# Side-chain recognition between a nanobody and a peptidase domain

The target is a peptidase S24/S26A/S26B/S26C domain-containing protein.

Target sequence: MRLQLPLFAVAVHGPSMAPTLRTGDALVVHRTRRVRTGDVVVATFRSRPGLLVVKRALREQDGGWWIQGDNEFVTDDSRAFGVADVLGRVVFRYWPRPGKLG

Starting nanobody, numbered sequentially rather than by an antibody scheme: QLQLVESGGGLVQAGGSMRLSCAASGSIIFSVMGWHRQAPGKQRELVAAIFGEVANYDDSVKGRFTISRDNTKNTVYLQMNSLKVEDTAVYYCARWDVYIDSLKLYWGQGTQVTVSS

Here is the predicted structure of the unmutated complex.
């Protein structure tokens, strides 16, 4: 029998992942530190502990990840705050339109 | 193989209330559950969804409809209050199971809700 993944929900706030994700999108997140380039992740910047963000993982750096938003006009990501530690990988948007992310 | 069985539909006057149930043949703890509806001549639309204790609603039903779940009975509910004629539709229970690299979508057969003025 296959065990189900440790999953949790988050809501998207802010414009940084547009058009991939928009404020109000509800996501299912797999709690894991194992992610790949191109995954959408939930993370916290080492420079801003306690702040959870949703961004795209671009590359491993210093035992963590360099992460950036998909919105080219919003740079409140690793470009401003540096390396992040990943808490989970977004696997599914279930609201408002269910589907896998790009 | 997985079954979703809706119940609770019927005829109700505008302003009335109705509760739909959807019984799943297996555990729903790690599933996303939702209610869609399809009115005559319209596309099927998602009206409410729930994962864990987090619920989301279409603007057309916010404040009037409540989705809830009972994991011990593997059942999801849609409490519909202040019903309007435009809520008339076939209501479908939907289930998404999330696995490492896959999603599975299951539909029930639907239950008719008719709101008369």
């Amino acid at each position: 029998m296959r065990l189900q993944l440790p999953l949790f929900a988050v809501a998207v706030h802010g414009p940084s992942m547009a058009p991939t994700l928009r404020t109000g999108d509800a996501l299912v997140v797999h709690r894991t530190r194992r992610v790949r380039t191109g995954d959408v992740v939930v993370a916290t910047f080492r420079s801003r502990p306690g702040l959870l963000v949703v961004k795209r993982a671009l590359r491993e750096q210093d035992g963590g990840w360099w992460i950036q938003g998909d919105n080219e006009f919003v740079t409140d990501d690793s470009r401003a705050f540096g390396v992040a530690d990943v808490l989970g990988r977004v696997v599914f948007r279930y609201w408002p339109r269910p589907g896998k992310l790009g | 193989q997985l079954q979703l069985v809706e119940s609770g539909g019927g005829l109700v006057q505008a302003g009335g209330s109705m509760r739909l149930s959807c019984a799943a043949s297996g555990s729903i703890i790690f599933s996303v559950m939702g209610w869609h509806r399809q009115a005559p001549g319209k596309q099927r639309e998602l009206v409410a969804a729930i994962f864990g204790e987090v619920a989301n609603y279409d603007d057309s039903v916010k404040g009037r409809f409540t989705i809830s779940r009972d994991n011990t009975k593997n059942t999801v509910y849609l409490q519909m209050n202040s019903l309007k004629v435009e809520d008339t539709a076939v209501y479908y229970c939907a289930r998404w199971d999330v696995y490492i690299d896959s999603l599975k979508l299951y539909w029930g057969q639907g239950t008719q809700v008719t709101v008369s003025s």

All structures and binding outcomes here are computed predictions, with no affinity measurements behind them.

## Candidate 1: W96V

Trp96, in the binder's CDR3, rests against target Phe92 and Pro98. W96V exchanges its broad indole ring for a small branched side chain.

The candidate underperforms in silico, and the starting design remains the reference. No reliable pose emerges, so the new contacts are unknown. Valine probably lacks the reach to cover both target rings.

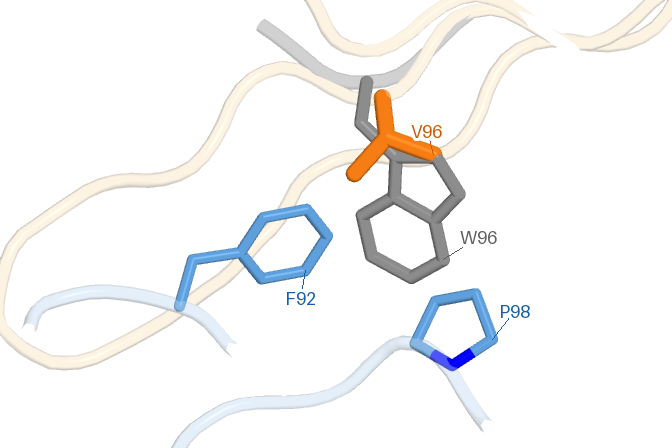
W96V is overlaid on the reference pose near target Phe92 and Pro98, with the old side chain gray, the new one orange and target residues blue. In every panel, a dashed line is a polar contact in that particular model; the text follows the consensus of the predictions, so the two can differ.

## Candidate 2: V98T

Binder Val98, also in CDR3, touches target Leu7, Val91 and Phe92. V98T keeps its shape but replaces a methyl group with a hydroxyl.

Predicted binding is essentially unchanged, and the mutation is not kept. Threonine retains only target Phe92, and binder Ile100 leaves target Leu5. Meanwhile, binder Phe30 meets target Pro6 and Leu7, and binder Val54 gains a backbone hydrogen bond to target Tyr94. These gains may offset the losses.

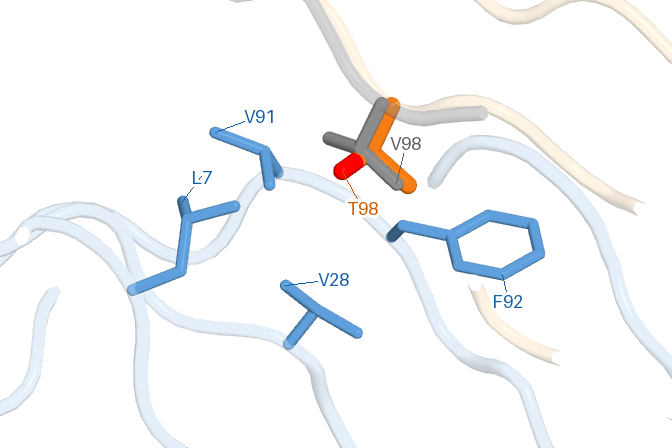
V98T is shown with target Leu7, Val28, Val91 and Phe92.

## Candidate 3: W96L

W96L puts leucine, a medium-sized aliphatic residue, where the binder's tryptophan meets target Phe92 and Pro98.

The modelled interaction gets weaker, so Trp96 stays. As with valine, the binder cannot be placed with confidence. Together, these results suggest that hydrophobicity alone is insufficient here and that the indole's size or flat face matters.

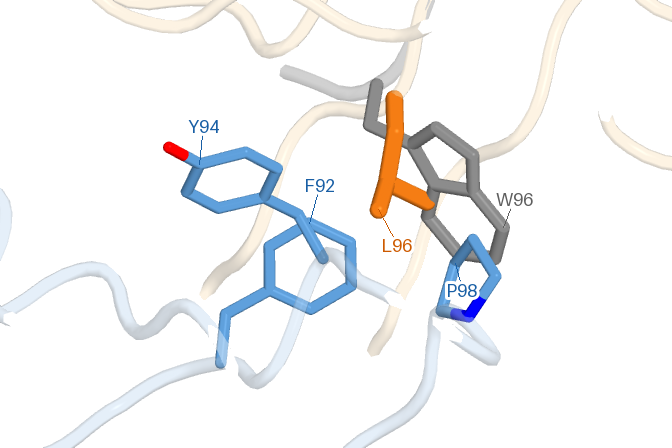
W96L is overlaid on the reference pose beside target Phe92, Tyr94 and Pro98.

## Candidate 4: L103F

Leu103 in the binder's CDR3 lies against target Phe92 and Lys100. L103F gives this position an aromatic ring.

The mutation is predicted to boost binding, and this candidate becomes the reference. Phenylalanine keeps the same partners, while new backbone hydrogen bonds link binder Tyr99 and Ile100 to target Lys100, and binder Val54 to target Tyr94. The larger ring may fill the space better and seat the loop where its backbone can engage the target.

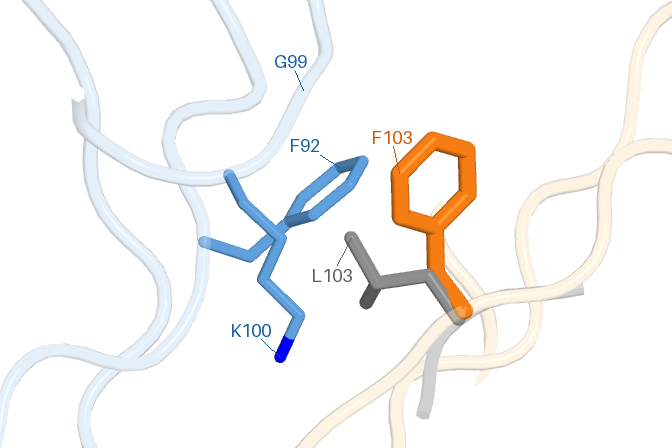
L103F is shown with target Phe92, Gly99 and Lys100.

## Candidate 5: D101Q

Binder Asp101, in CDR3, only grazes target Arg89 and Lys100. D101Q lengthens the side chain and removes its negative charge.

The modelled interaction gets much weaker, and the reference stands. Gln101 makes a backbone hydrogen bond to target Lys100, but binder Tyr99, Ile100 and Ser102 all lose theirs to that residue. Aspartate plausibly holds the loop near these basic residues by electrostatic attraction, which needs little direct contact.

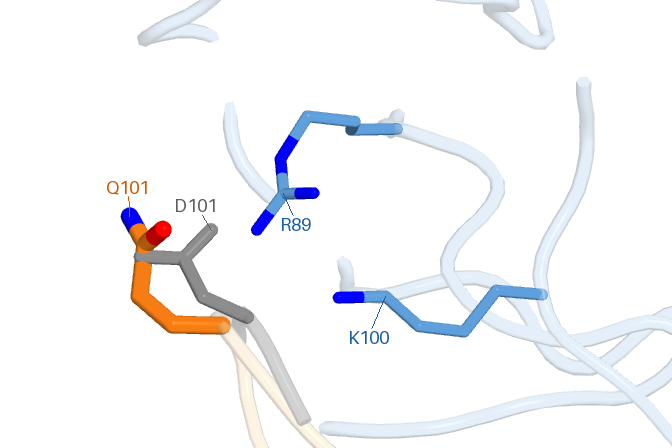
D101Q appears beside target Arg89 and Lys100.

## Candidate 6: F51Y

Phe51 in the binder's CDR2 nestles among target strand residues Leu7, Phe8, Ala9, Val28 and Tyr94. F51Y adds a hydroxyl to the tip of its ring.

This candidate underperforms the reference in silico and is set aside. Tyrosine touches the same residues, so the contacts do not explain the result. One possibility is that the hydroxyl gives up water without finding a partner in this largely nonpolar patch.

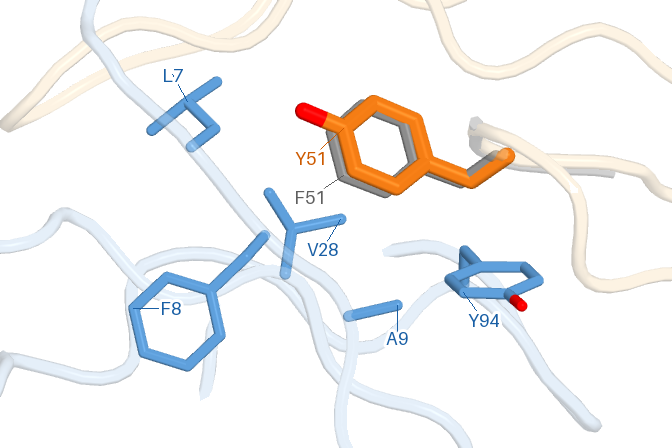
F51Y is shown among target Leu7, Phe8, Ala9, Val28 and Tyr94.

## Candidate 7: I50N

The neighbouring binder residue, Ile50, makes only marginal contact with target Tyr94. I50N replaces it with a polar amide.

The modelled interaction holds about level, and isoleucine is retained. Asparagine likewise just brushes target Tyr94, although binder Val54 loses its backbone hydrogen bond to that residue. The side chain at position 50 appears to contribute little to the interface.

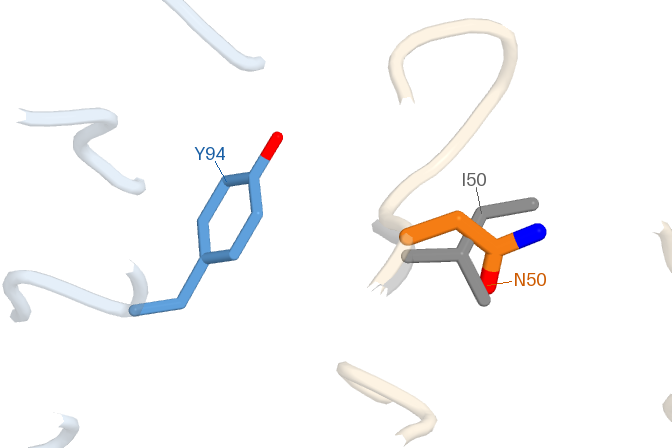
I50N is drawn with target Tyr94.

## Candidate 8: F103V

Binder Phe103 contacts target Phe92 and Lys100 in the reference. F103V substitutes a short, branched side chain.

The mutation is predicted to diminish binding and is dropped. Valine still reaches target Phe92 but not Lys100, and the backbone hydrogen bonds from binder Tyr99, Ile100 and Ser102 to that lysine disappear. This fits the idea that the ring supports the surrounding loop.

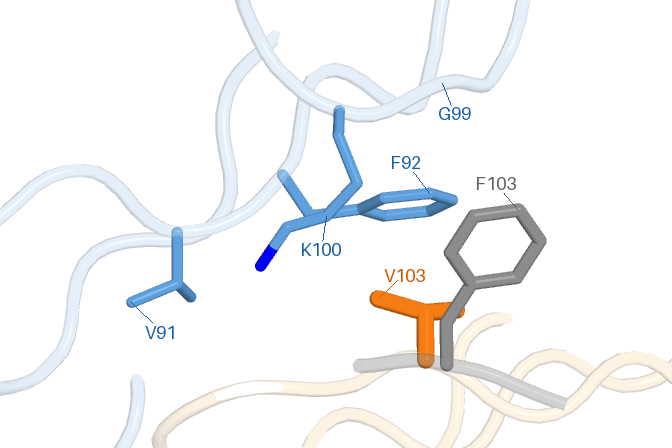
F103V is shown with target Val91, Phe92, Gly99 and Lys100.

## Candidate 9: D101Y

D101Y places a bulky, neutral aromatic residue where binder Asp101 skims target Arg89 and Lys100.

In silico, the candidate underperforms by a wide margin, so Asp101 stays. There is no dependable pose to inspect. Glutamine and tyrosine differ greatly in shape, yet both are uncharged and larger than aspartate, suggesting a need for negative charge, compactness or both.

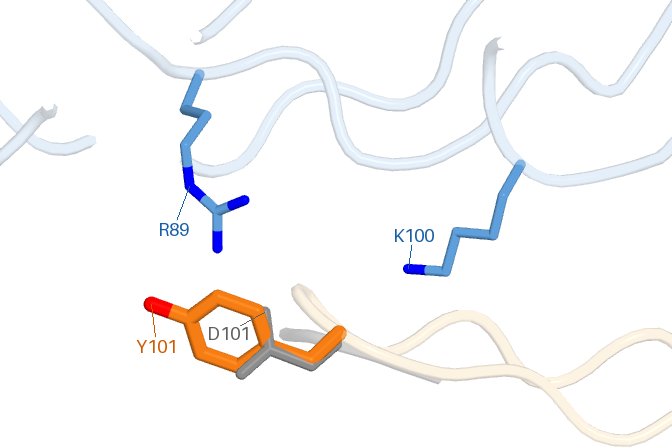
D101Y is overlaid on the reference pose near target Arg89 and Lys100.

## Candidate 10: F103A

F103A trims the binder ring that meets target Phe92 and Lys100 down to a methyl group.

The modelled interaction weakens, and the reference keeps Phe103. Alanine touches only target Phe92. Binder Ser102 also loses its backbone hydrogen bond to target Lys100, and binder Ala49 parts from target Tyr94. Alanine and valine disturb the loop differently, but both give up side-chain contact with the lysine, a likely shared cost.

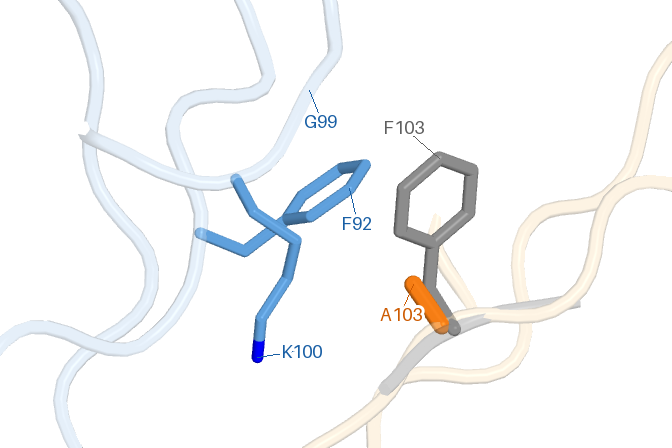
F103A appears with target Phe92, Gly99 and Lys100.

## Candidate 11: F51Q

F51Q introduces a flexible, polar side chain where binder Phe51 contacts target Leu7, Phe8, Ala9, Val28 and Tyr94.

The mutation is predicted to diminish binding sharply and is not carried forward. The bound arrangement is too uncertain to assign contacts. Tyrosine adds polarity but keeps the ring, whereas glutamine adds polarity and removes it, which may account for the heavier penalty.

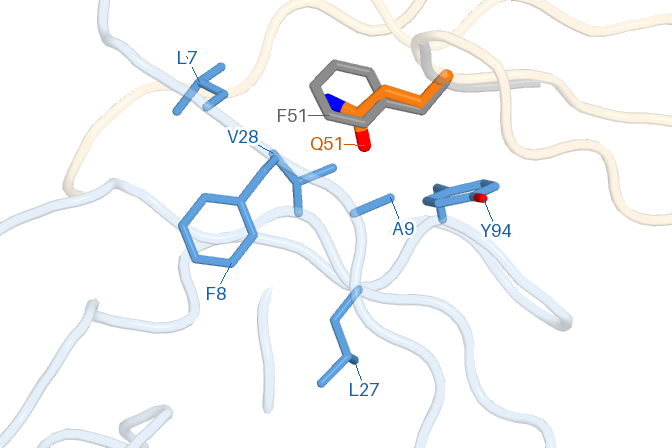
F51Q is overlaid on the reference pose among target Leu7, Phe8, Ala9, Leu27, Val28 and Tyr94.

## Candidate 12: Y99V

Tyr99 in the binder's CDR3 forms a backbone hydrogen bond with target Lys100. Y99V swaps its aromatic side chain for a smaller one that branches close to the main chain.

The modelled interaction becomes far weaker, and Tyr99 is retained. No trustworthy pose results, and a backbone contact alone does not explain why the side chain matters. Valine may favor a different loop conformation, or the ring may help support the existing one.

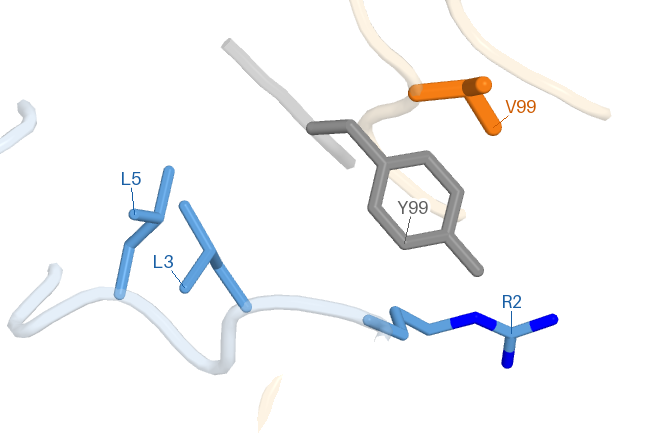
Y99V is overlaid on the reference pose with target Arg2, Leu3 and Leu5.

## Candidate 13: D58S

Binder Asp58, in CDR2, lies at the edge of contact with target Trp95. D58S replaces its carboxylate with a small, neutral hydroxyl.

The candidate performs much like the reference in silico and is not adopted. Serine has the same glancing contact. Unlike binder Asp101, this aspartate seems dispensable, perhaps because it has no basic partner at the interface.

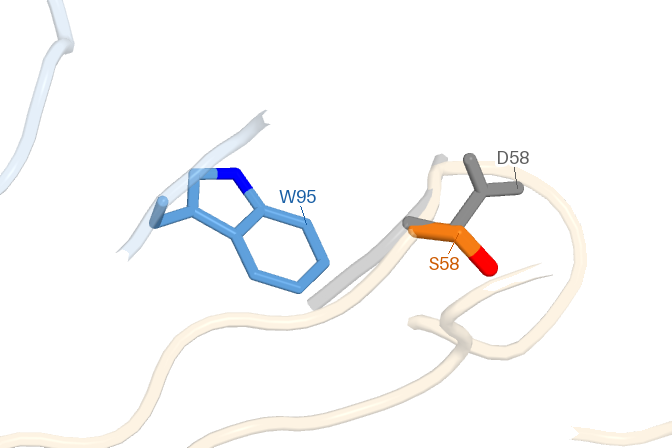
D58S is shown beside target Trp95.

## Candidate 14: I100P

Ile100 in the binder's CDR3 leans on target Leu5 and makes backbone hydrogen bonds to target Arg89 and Lys100. I100P introduces a ring that restricts backbone rotation.

This candidate outperforms the reference in silico and takes its place. Proline gives up the contact with target Leu5 but preserves the hydrogen bonds. Since it adds no partner, the contacts do not explain the gain. Proline may preorganize the loop, reducing the freedom lost on binding.

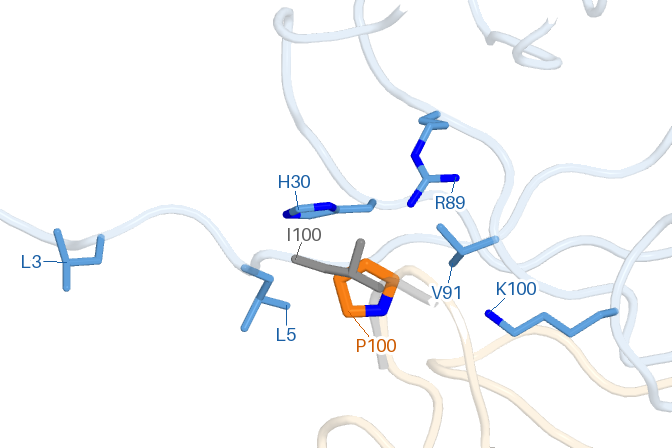
I100P is shown with target Leu3, Leu5, His30, Arg89, Val91 and Lys100.

## Candidate 15: V54R

Binder Val54, in CDR2, touches target Ala9 and forms a backbone hydrogen bond with target Tyr94. V54R installs a long, positively charged side chain.

The modelled interaction gets stronger, and V54R joins L103F and I100P in the reference. Arginine keeps valine's contacts, while binder Phe30 loses touch with target Pro6. No new salt bridge appears, and the reason for the gain is unclear. Arginine's aliphatic stem may cover target Ala9 while its charged tip remains solvated.

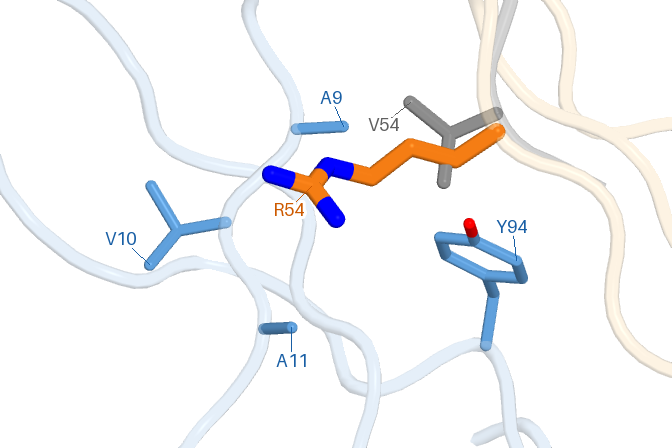
V54R appears beside target Ala9, Val10, Ala11 and Tyr94.

## Candidate 16: V98W

In the current reference, binder Val98 sits against target Val91 and Phe92. V98W greatly enlarges this hydrophobic side chain.

The candidate underperforms severely in silico, and valine stays. Tryptophan touches target Leu7, His30 and Val91 but not Phe92, and binder Phe103 gains contact with target Val91. Backbone hydrogen bonds are lost from binder Arg54, Tyr99 and Pro100 to target Tyr94, Lys100 and Arg89, respectively. The indole probably pushes the loops out of position, whereas the valine-sized threonine is tolerated.

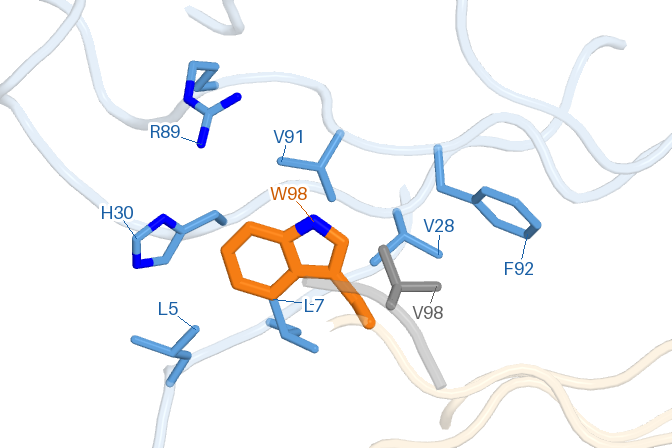
V98W is shown among target Leu5, Leu7, Val28, His30, Arg89, Val91 and Phe92.

## What the target wants from a binder

The best design overall is candidate 15, which carries V54R, I100P and L103F. It far outperforms the starting nanobody in silico, and its interface is predicted with confidence.

Final sequence: QLQLVESGGGLVQAGGSMRLSCAASGSIIFSVMGWHRQAPGKQRELVAAIFGERANYDDSVKGRFTISRDNTKNTVYLQMNSLKVEDTAVYYCARWDVYPDSFKLYWGQGTQVTVSS

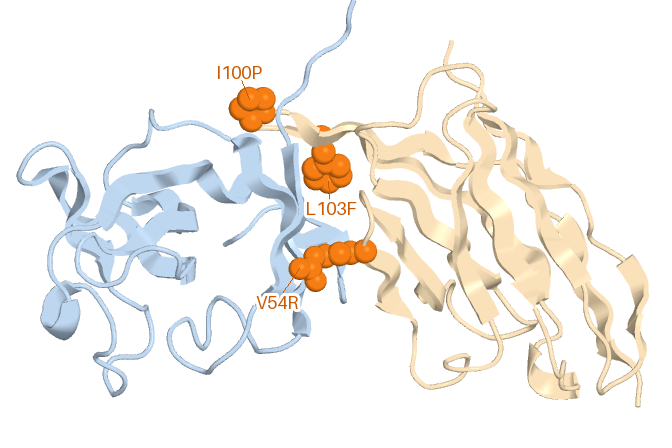
The whole final complex shows the target in pale blue, the binder in pale orange and the side chains that differ from the start as orange spheres.

The predictions favor aromatic side chains against the target's nonpolar strand surface. Phenylalanine at binder position 51 suits the patch around target Leu7, Val28 and Tyr94. Tryptophan at 96 spans target Phe92 and Pro98, and phenylalanine at 103 spans target Phe92 and Lys100. Binder position 98 calls for something compact, such as valine or threonine. Binder Phe30, Val32, Leu46, Ala49 and Asn56 also line the interface, but their preferences are untested.

The predictions also favor a CDR3 whose backbone can hydrogen bond to target Arg89 and Lys100. The preferred binder residues are Tyr99, Pro100 and Asp101, and in the final model that aspartate forms a salt bridge with target Arg89. In CDR2, arginine is favored over valine at 54, while positions 50 and 58 tolerate the mutations tried.

The changes to avoid, according to the predictions, are added polarity at binder position 51, smaller aliphatic residues in place of the rings at 96, 99 and 103, a bulky ring at 98, and larger neutral residues in place of Asp101.